# Reshaping a nanobody against a bacterial plasmid maintenance system killer protein

The target, a bacterial plasmid maintenance system killer protein, had this sequence: MIENFKDRRLKRLYERADRSKIQADLVDKVERILARLEQALVIEDMDLPGYRLHSLKGDLKGFWSVSISGNWRVIFRFENGKARDVEMIDYH

The binder, a nanobody, started out as: EVQLLESGGGEVQPGGSLRLSCAASGFTFSTTAMSWYRQAPGKQREWVSVISRRGFIDYAESVKGRFTISRDNAKNTLYLQMSSLRAEDTAVYYCARTYKGSDGRGAMSWGQGTLVTVKP

Predicted complex (target, then binder):
Amino acid sequence: MIENFKDRRLKRLYERADRSKIQADLVDKVERILARLEQALVIEDMDLPGYRLHSLKGDLKGFWSVSISGNWRVIFRFENGKARDVEMIDYH
Amino acid sequence: EVQLLESGGGEVQPGGSLRLSCAASGFTFSTTAMSWYRQAPGKQREWVSVISRRGFIDYAESVKGRFTISRDNAKNTLYLQMSSLRAEDTAVYYCARTYKGSDGRGAMSWGQGTLVTVKP
């Protein structure tokens, strides 16, 4: 279940179906990731082919990452079947 | 009480089609992400597809292009349209929803399942 978003683009997409703030070539994958994340109970539920699930280090310690495409990721905290601080970032 | 009642299973030849339904009650269906899982004999239950409350959809790779999940919030019903069925699709299919348990942890409710058999 998703508790909150840090990213207003993702919040508008999830709550209002507003695709306009996300690049057109990314938005379909973002929707798929959010659909899966909404129902995830354990972090392994996000370990799907092409997601490249992994934990982050350093300044982003405590976050998990899944791949949108190339350099783009969805990152989130995950505990007790709940996702928090959901955000999309560009690793350029 | 939460109920999830699957129907529409049966026997079908390879390449055939079936439509599964899941009648839901005891919770607010329209604000709940719904999913399909399946369990083949002797195997672990595996995820098939999910549809979010906003209609965002994803599929397991093994069923992409062959299965279509949908929901009818007015009828509190989840659907799975299956086509191009293969022997490996033989399983008991379960409707599921995620909810917050009394201990604050995420949990899942399951239906009784409906059997799909794709004959060799």

The site centred on a target helix carrying Glu31, Arg32, Ala35, Arg36, Glu38 and Gln39. The nanobody's CDR1 region hydrogen-bonded to Gln39, and its framework residue Trp47 lay against target Arg36 and Leu48. CDR2 reached across to target Leu13, Tyr14 and Glu15, while CDR3 met target Met1, Leu41 and Asn80. Numbering here runs sequentially along each chain and follows no antibody scheme.

Each round made one or more swaps in the best design so far, the incumbent. All structures and binding effects were computed, and it would take experiments to confirm them.

## Round 1: F56Y

F56Y was evaluated for its effect on predicted binding, and the call was strongly unfavorable. In CDR2, Phe56 had rested against target Leu13, Tyr14 and Glu31. Tyrosine added a hydrogen bond to the backbone of Leu13 but lost Tyr14. Accommodating the hydroxyl may have shifted the ring, at a cost the new bond could not repay.

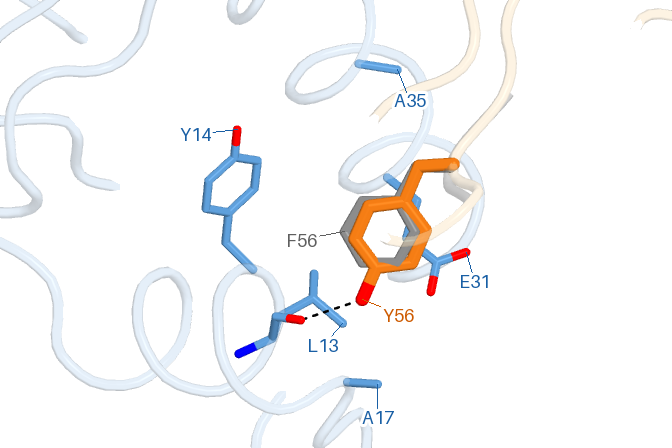
F56Y, with the old side chain in gray, the new one in orange, and target residues including Leu13, Tyr14 and Glu31 in blue. The close-ups each come from a single predicted structure, whose polar contacts are dashed; the description keeps to bonds found in a majority of the models.

## Round 2: G106R

Introduced into CDR3, G106R gave a predicted affinity that was badly compromised. Gly106 had shared a backbone-to-backbone hydrogen bond with target Asn80, and the variant could not be placed reliably on the target. Glycine lets two backbones approach closely, so there may have been no room for arginine.

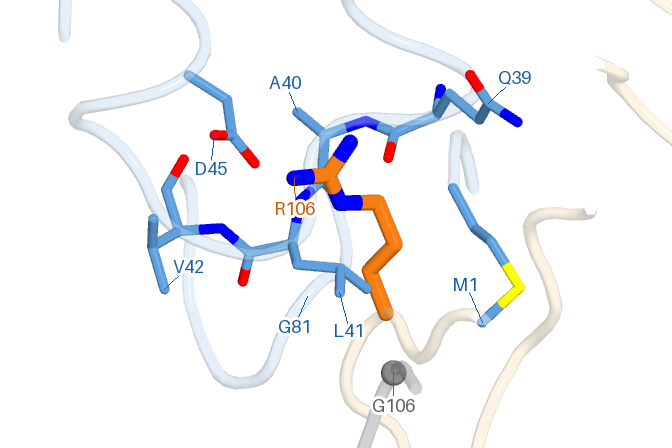
G106R, overlaid on the earlier design's pose, with target Met1, Gln39, Leu41 and Asp45.

## Round 3: A33L

The short version for A33L: much worse predicted binding. Ala33, in CDR1, had nestled against target Glu38 and Gln39, with its backbone hydrogen-bonded to Gln39. No dependable complex emerged with leucine, which was plausibly too large for a position so near the helix.

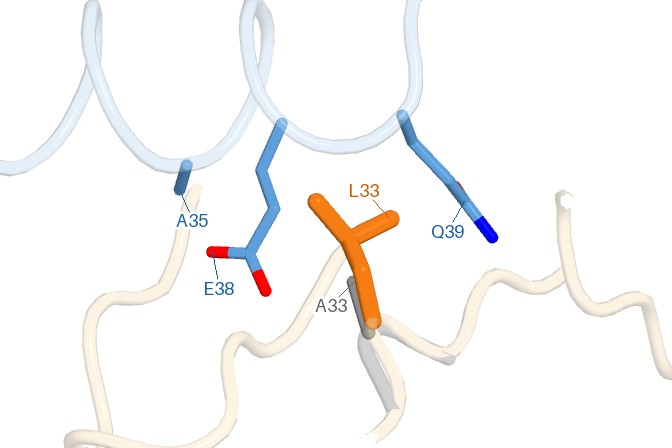
A33L, overlaid on the earlier design's pose, with target Ala35, Glu38 and Gln39.

## Round 4: R53V and R54L

Together, the CDR2 swaps R53V and R54L were predicted to make the nanobody bind better. Arg53 had only grazed target Tyr14, Glu15 and Glu38, and valine made no lasting contact. Arg54 had leaned on target Glu15, whereas leucine lay across Glu15, Arg16 and Ala17.

Even charged residues offer carbon atoms for packing, and leucine may have exploited these while removing a positive charge near target Arg16. This round alone could not divide the credit. Both swaps were carried forward in the new incumbent.

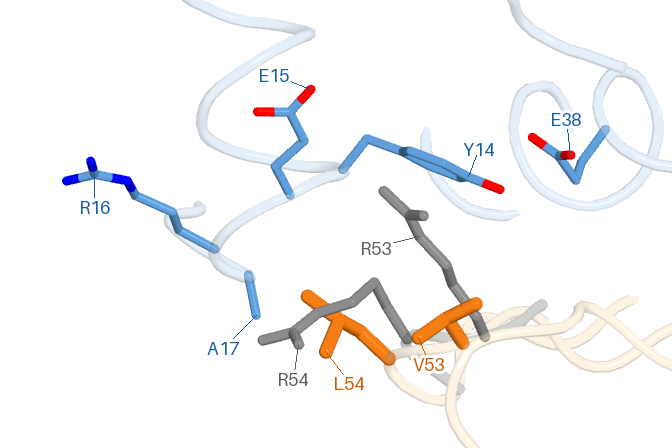
R53V and R54L with target Tyr14, Glu15, Arg16, Ala17 and Glu38.

## Round 5: L54Y

With L54Y, binding was expected to fall far below the incumbent's. Tyrosine touched target Tyr14 and Glu15 and hydrogen-bonded to the Glu15 backbone, but gave up leucine's contacts with Arg16 and Ala17. Elsewhere, binder Asp58 gained a salt bridge to target Arg32, while binder Ala33 lost its backbone bond to target Gln39. Those distant changes suggested that the larger ring had nudged the whole nanobody.

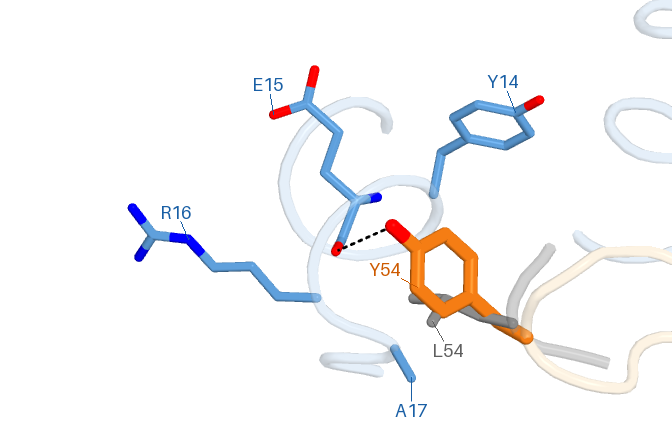
L54Y beside target Tyr14, Glu15, Arg16 and Ala17.

## Round 6: F56M and R97K

Incorporating F56M and R97K was predicted to reduce affinity sharply. Phe56 had supplied a flat ring against target Leu13, Tyr14 and Glu31, while Arg97 in CDR3 had merely brushed target Gln39. The variant's placement was uncertain. Trading a rigid ring for flexible methionine was a plausible cause, though the two swaps were not separated.

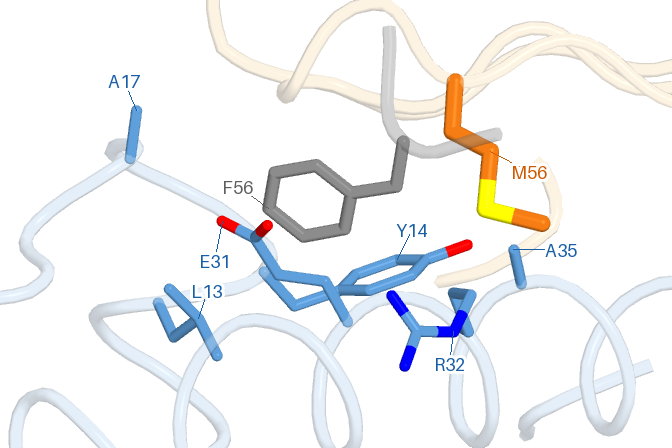
F56M among target Leu13, Tyr14, Glu31 and Ala35.

## Round 7: L54R

When L54R was evaluated for predicted binding, the call was heavily unfavorable. It restored the original arginine where leucine had covered target Glu15, Arg16 and Ala17, and no convincing bound arrangement resulted. Because binder Val53 stayed in place, this comparison showed that Leu54 mattered to the incumbent's predicted binding. The valine's own contribution remained unknown.

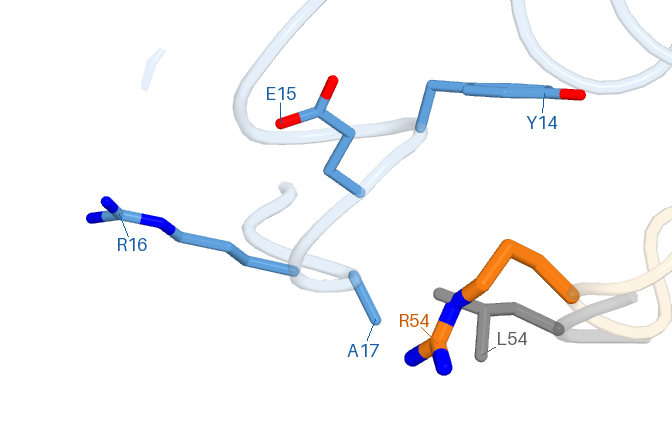
L54R beside target Tyr14, Glu15, Arg16 and Ala17.

## Round 8: S35G and F56I

Introduced together, S35G and F56I left the modelled affinity severely compromised. Ser35, in CDR1, had hydrogen-bonded to target Gln39, which glycine scarcely reached. Isoleucine at binder position 56 kept target Glu31 but exchanged Leu13 and Tyr14 for Arg32 and Ala35.

Binder Leu54 also lost target Glu15 and Arg16, and binder Asp58 lost its hydrogen bond to target Tyr51. CDR2 seemed to have slipped, although neither swap could be blamed alone.

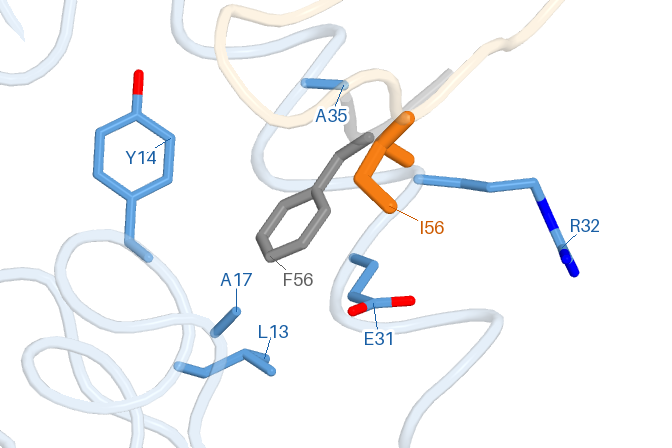
F56I among target Leu13, Tyr14, Glu31, Arg32 and Ala35.

## Round 9: G104L

In brief, G104L was predicted to weaken binding greatly. The backbone of Gly104, in CDR3, had hydrogen-bonded to target Lys82, and the leucine variant had no trustworthy fit. Glycine can adopt backbone angles that strain other residues, and the loop may have needed that freedom.

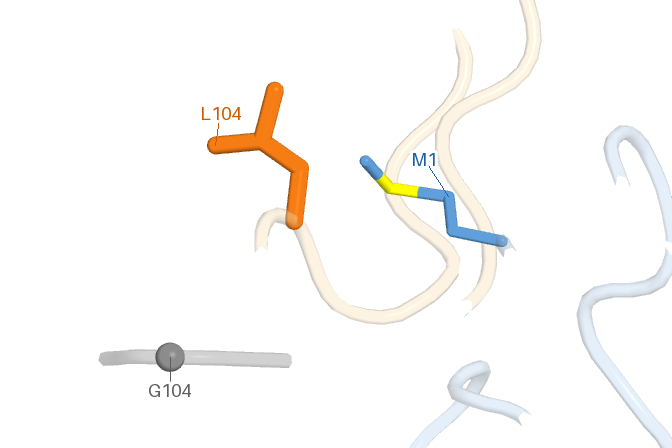
G104L, overlaid on the earlier design's pose, with target Met1.

## Round 10: F56W

F56W was computed to make the nanobody bind much worse. Phenylalanine had fitted against target Leu13, Tyr14 and Glu31, but with tryptophan the complex was too uncertain to interpret. Being aromatic was apparently not enough, and the double ring may have exceeded the available space.

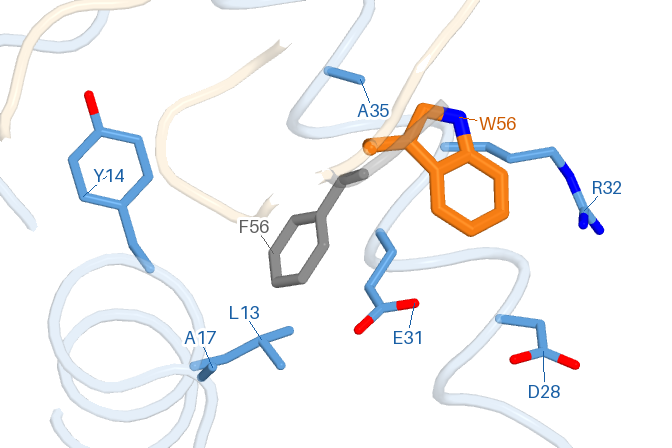
F56W among target Leu13, Tyr14, Asp28, Glu31 and Arg32.

## Round 11: S35T and F56M

Once S35T and F56M were in place, binding was expected to drop steeply relative to the incumbent. Threonine kept a hydroxyl like the one Ser35 had offered target Gln39, but added a methyl group, and methionine again removed the ring beside target Leu13 and Tyr14. The new contacts could not be established. Both methionine variants had fared poorly, but each carried a second swap, so threonine's effect stayed unresolved.

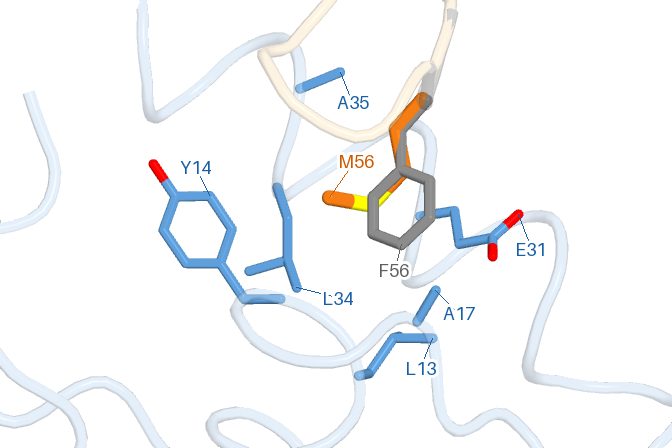
F56M with target Leu13, Tyr14, Glu31, Leu34 and Ala35.

## Round 12: T98V

Incorporating T98V was predicted to boost affinity. This CDR3 position sat against target Met1, Gln39 and Leu41 both before and after, so the contacts alone did not explain the gain.

Valine has nearly threonine's shape, with a methyl in place of the hydroxyl. In the starting design Thr98 had hydrogen-bonded to the backbone of target Gln39, but that bond was no longer evident in the incumbent. A nonpolar group may therefore have been easier to bury beside methionine and leucine. Val98 joined Val53 and Leu54 in the new incumbent.

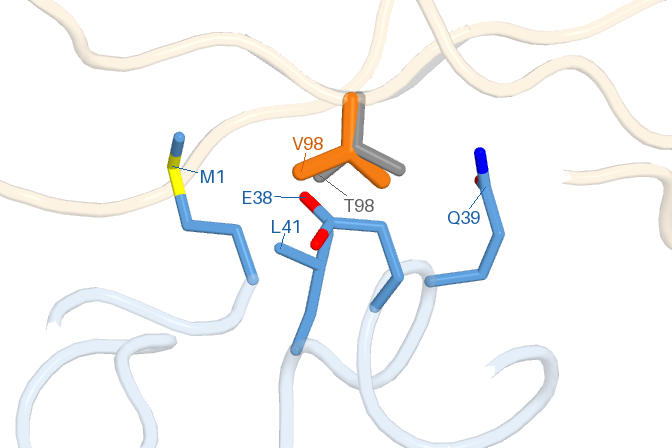
T98V with target Met1, Glu38, Gln39 and Leu41.

## Round 13: A107G and M108R

The CDR3 pair A107G and M108R was evaluated, and the call on predicted binding was strongly unfavorable. Position 107 only skimmed target Leu41 either way. Arginine kept Met108's contact with Leu41, and added a salt bridge to target Asp45 and a hydrogen bond to the target's Gln39 backbone.

Elsewhere, binder Ala33 gained contact with target Glu38, and binder Ser52 moved from target Tyr14 to Ala35. Binder Ser35 lost its packing against Gln39, and binder Arg105 its hydrogen bond to target Asn80. These losses, with the cost of stripping water from a charge or loosening the loop, may have outweighed the new bonds.

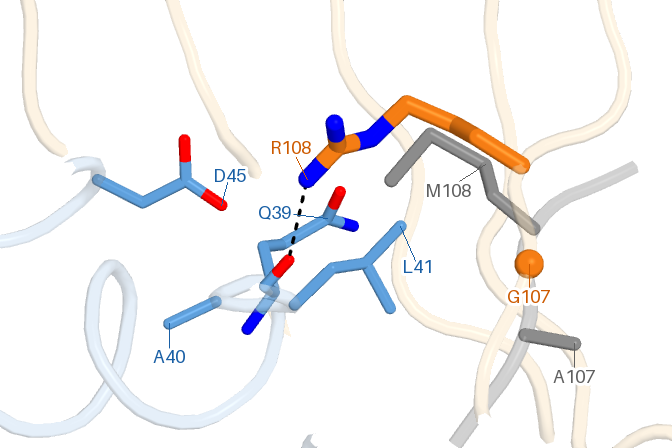
A107G and M108R with target Gln39, Ala40, Leu41 and Asp45.

## Round 14: S35N and S52L

S35N and S52L gave a computed affinity that was greatly weakened. Ser35 had touched and hydrogen-bonded to target Gln39, and Ser52 in CDR2 had sat against target Tyr14. The variant found no clear way to sit on the target. Both swaps enlarged small interface residues, so either could have caused crowding.

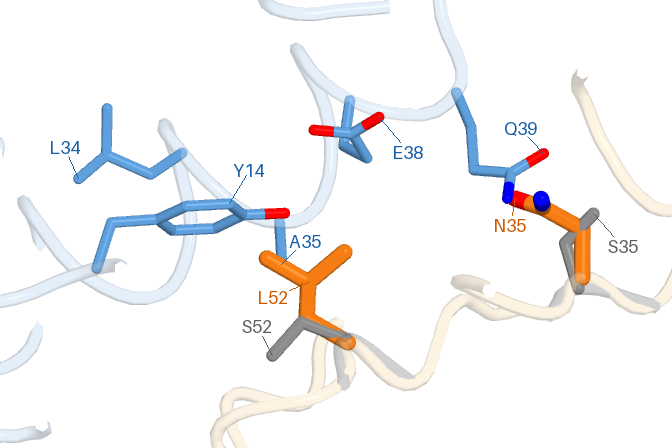
S35N and S52L, overlaid on the earlier design's pose, with target Tyr14, Ala35, Glu38 and Gln39.

## Round 15: V98L and R105T

The short version for V98L with R105T: a large predicted loss of binding. Val98 had fitted among target Met1, Gln39 and Leu41, while Arg105 had lain against target Asn80 and hydrogen-bonded to it. With no reliable structure for the variant, the cause stayed open. Leucine may have been too long, threonine too short, or both.

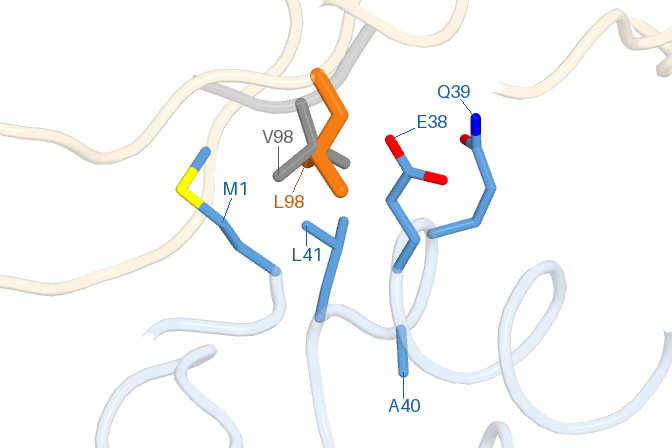
V98L with target Met1, Glu38, Gln39 and Leu41.

## Round 16: S52F and I57W

S52F and I57W were predicted to make the nanobody bind far worse. Ser52 had contacted target Tyr14, and Ile57 had made only glancing contact with target Arg32 and Ala35. The variant's binding geometry was unresolved. Two large rings may have been more than CDR2 could accommodate against the helix.

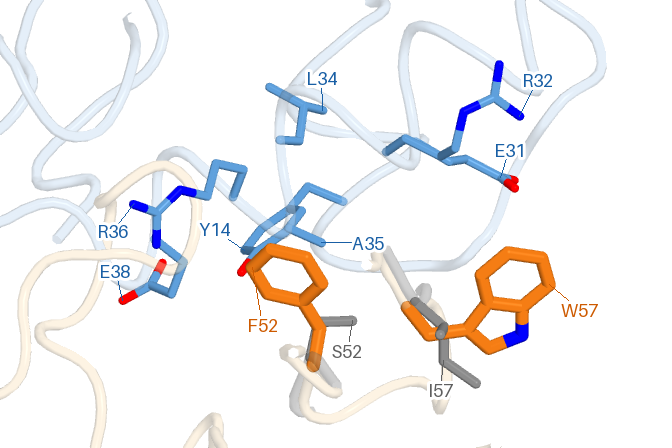
S52F and I57W, overlaid on the earlier design's pose, with target Tyr14, Arg32, Ala35 and Glu38.

## Round 17: F56Y

With F56Y, now alongside Val53, Leu54 and Val98, binding was expected to decrease greatly relative to the incumbent. Phe56 had still been resting on target Leu13, Tyr14 and Glu31, and this time the tyrosine variant could not be positioned with confidence. One added hydroxyl had thus been costly in two backgrounds.

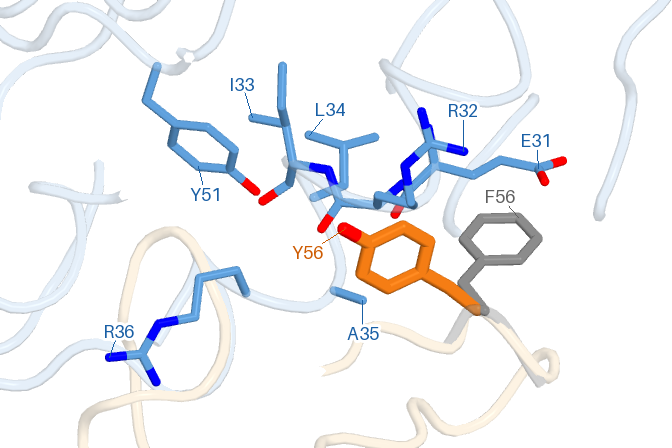
F56Y, overlaid on the earlier design's pose, with target Glu31, Arg32, Ala35 and Tyr51.

## Round 18: L54I and R105H

Incorporating L54I and R105H was predicted to cut affinity drastically. Leu54 had spanned target Glu15, Arg16 and Ala17, and Arg105 had bonded to target Asn80. No credible complex showed what replaced those contacts. Isoleucine branches nearer the backbone than leucine, and histidine lacks arginine's reach, so either might have spoiled the fit.

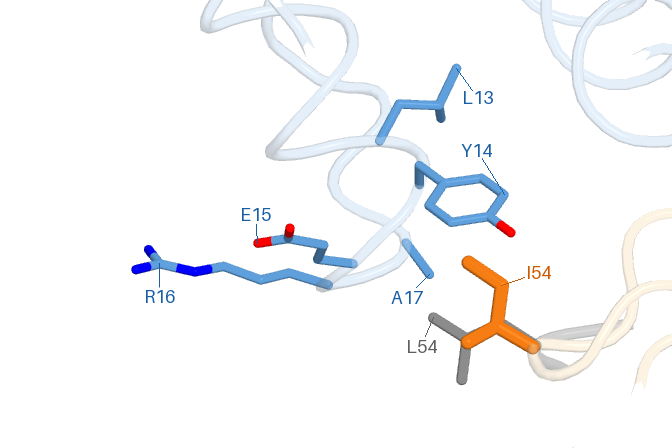
L54I beside target Tyr14, Glu15, Arg16 and Ala17.

## The design with R53V, R54L and T98V

The best design overall came from round 12. It had a confidently modelled interface, and its predicted binding was far better than the starting nanobody's.

Its sequence was: EVQLLESGGGEVQPGGSLRLSCAASGFTFSTTAMSWYRQAPGKQREWVSVISVLGFIDYAESVKGRFTISRDNAKNTLYLQMSSLRAEDTAVYYCARVYKGSDGRGAMSWGQGTLVTVKP

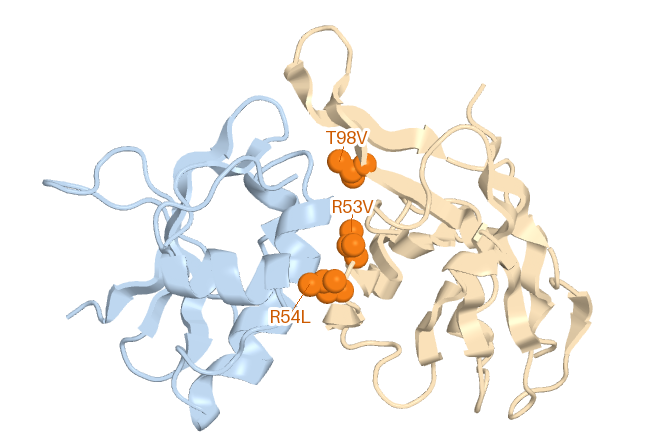
The whole final complex, with the target in pale blue, the binder in pale orange, and the side chains from R53V, R54L and T98V as orange spheres.

## What this target wanted from a binder

The predictions favored nonpolar side chains of closely matched size at three binder positions. Leucine at 54 covered target Glu15, Arg16 and Ala17, and outperformed arginine and tyrosine. Phenylalanine at 56 met target Leu13, Tyr14 and Glu31, and every variant that replaced it fared much worse. Valine at 98 suited target Met1, Gln39 and Leu41 better than threonine did.

Around these, the favored design kept a set of hydrogen bonds: binder Ala33 and Ser35 to target Gln39, binder Asp58 to target Tyr51, binder Gly104 to target Lys82, and binder Arg105 and Gly106 to target Asn80. The binder's Trp47, Val50, Lys100 and Met108 supplied further packing, though none was tested alone.

The predictions argued against bulk at binder Ala33, Gly104 and Gly106. They also favored keeping the small serines at 35 and 52 and the arginine at 105, on the weaker evidence of paired swaps. Extra hydrogen bonds and salt bridges did not pay where existing contacts were lost along the way. Overall, the predictions favored modest nonpolar changes that left the hydrogen bonds to target Gln39 and Asn80 largely in place.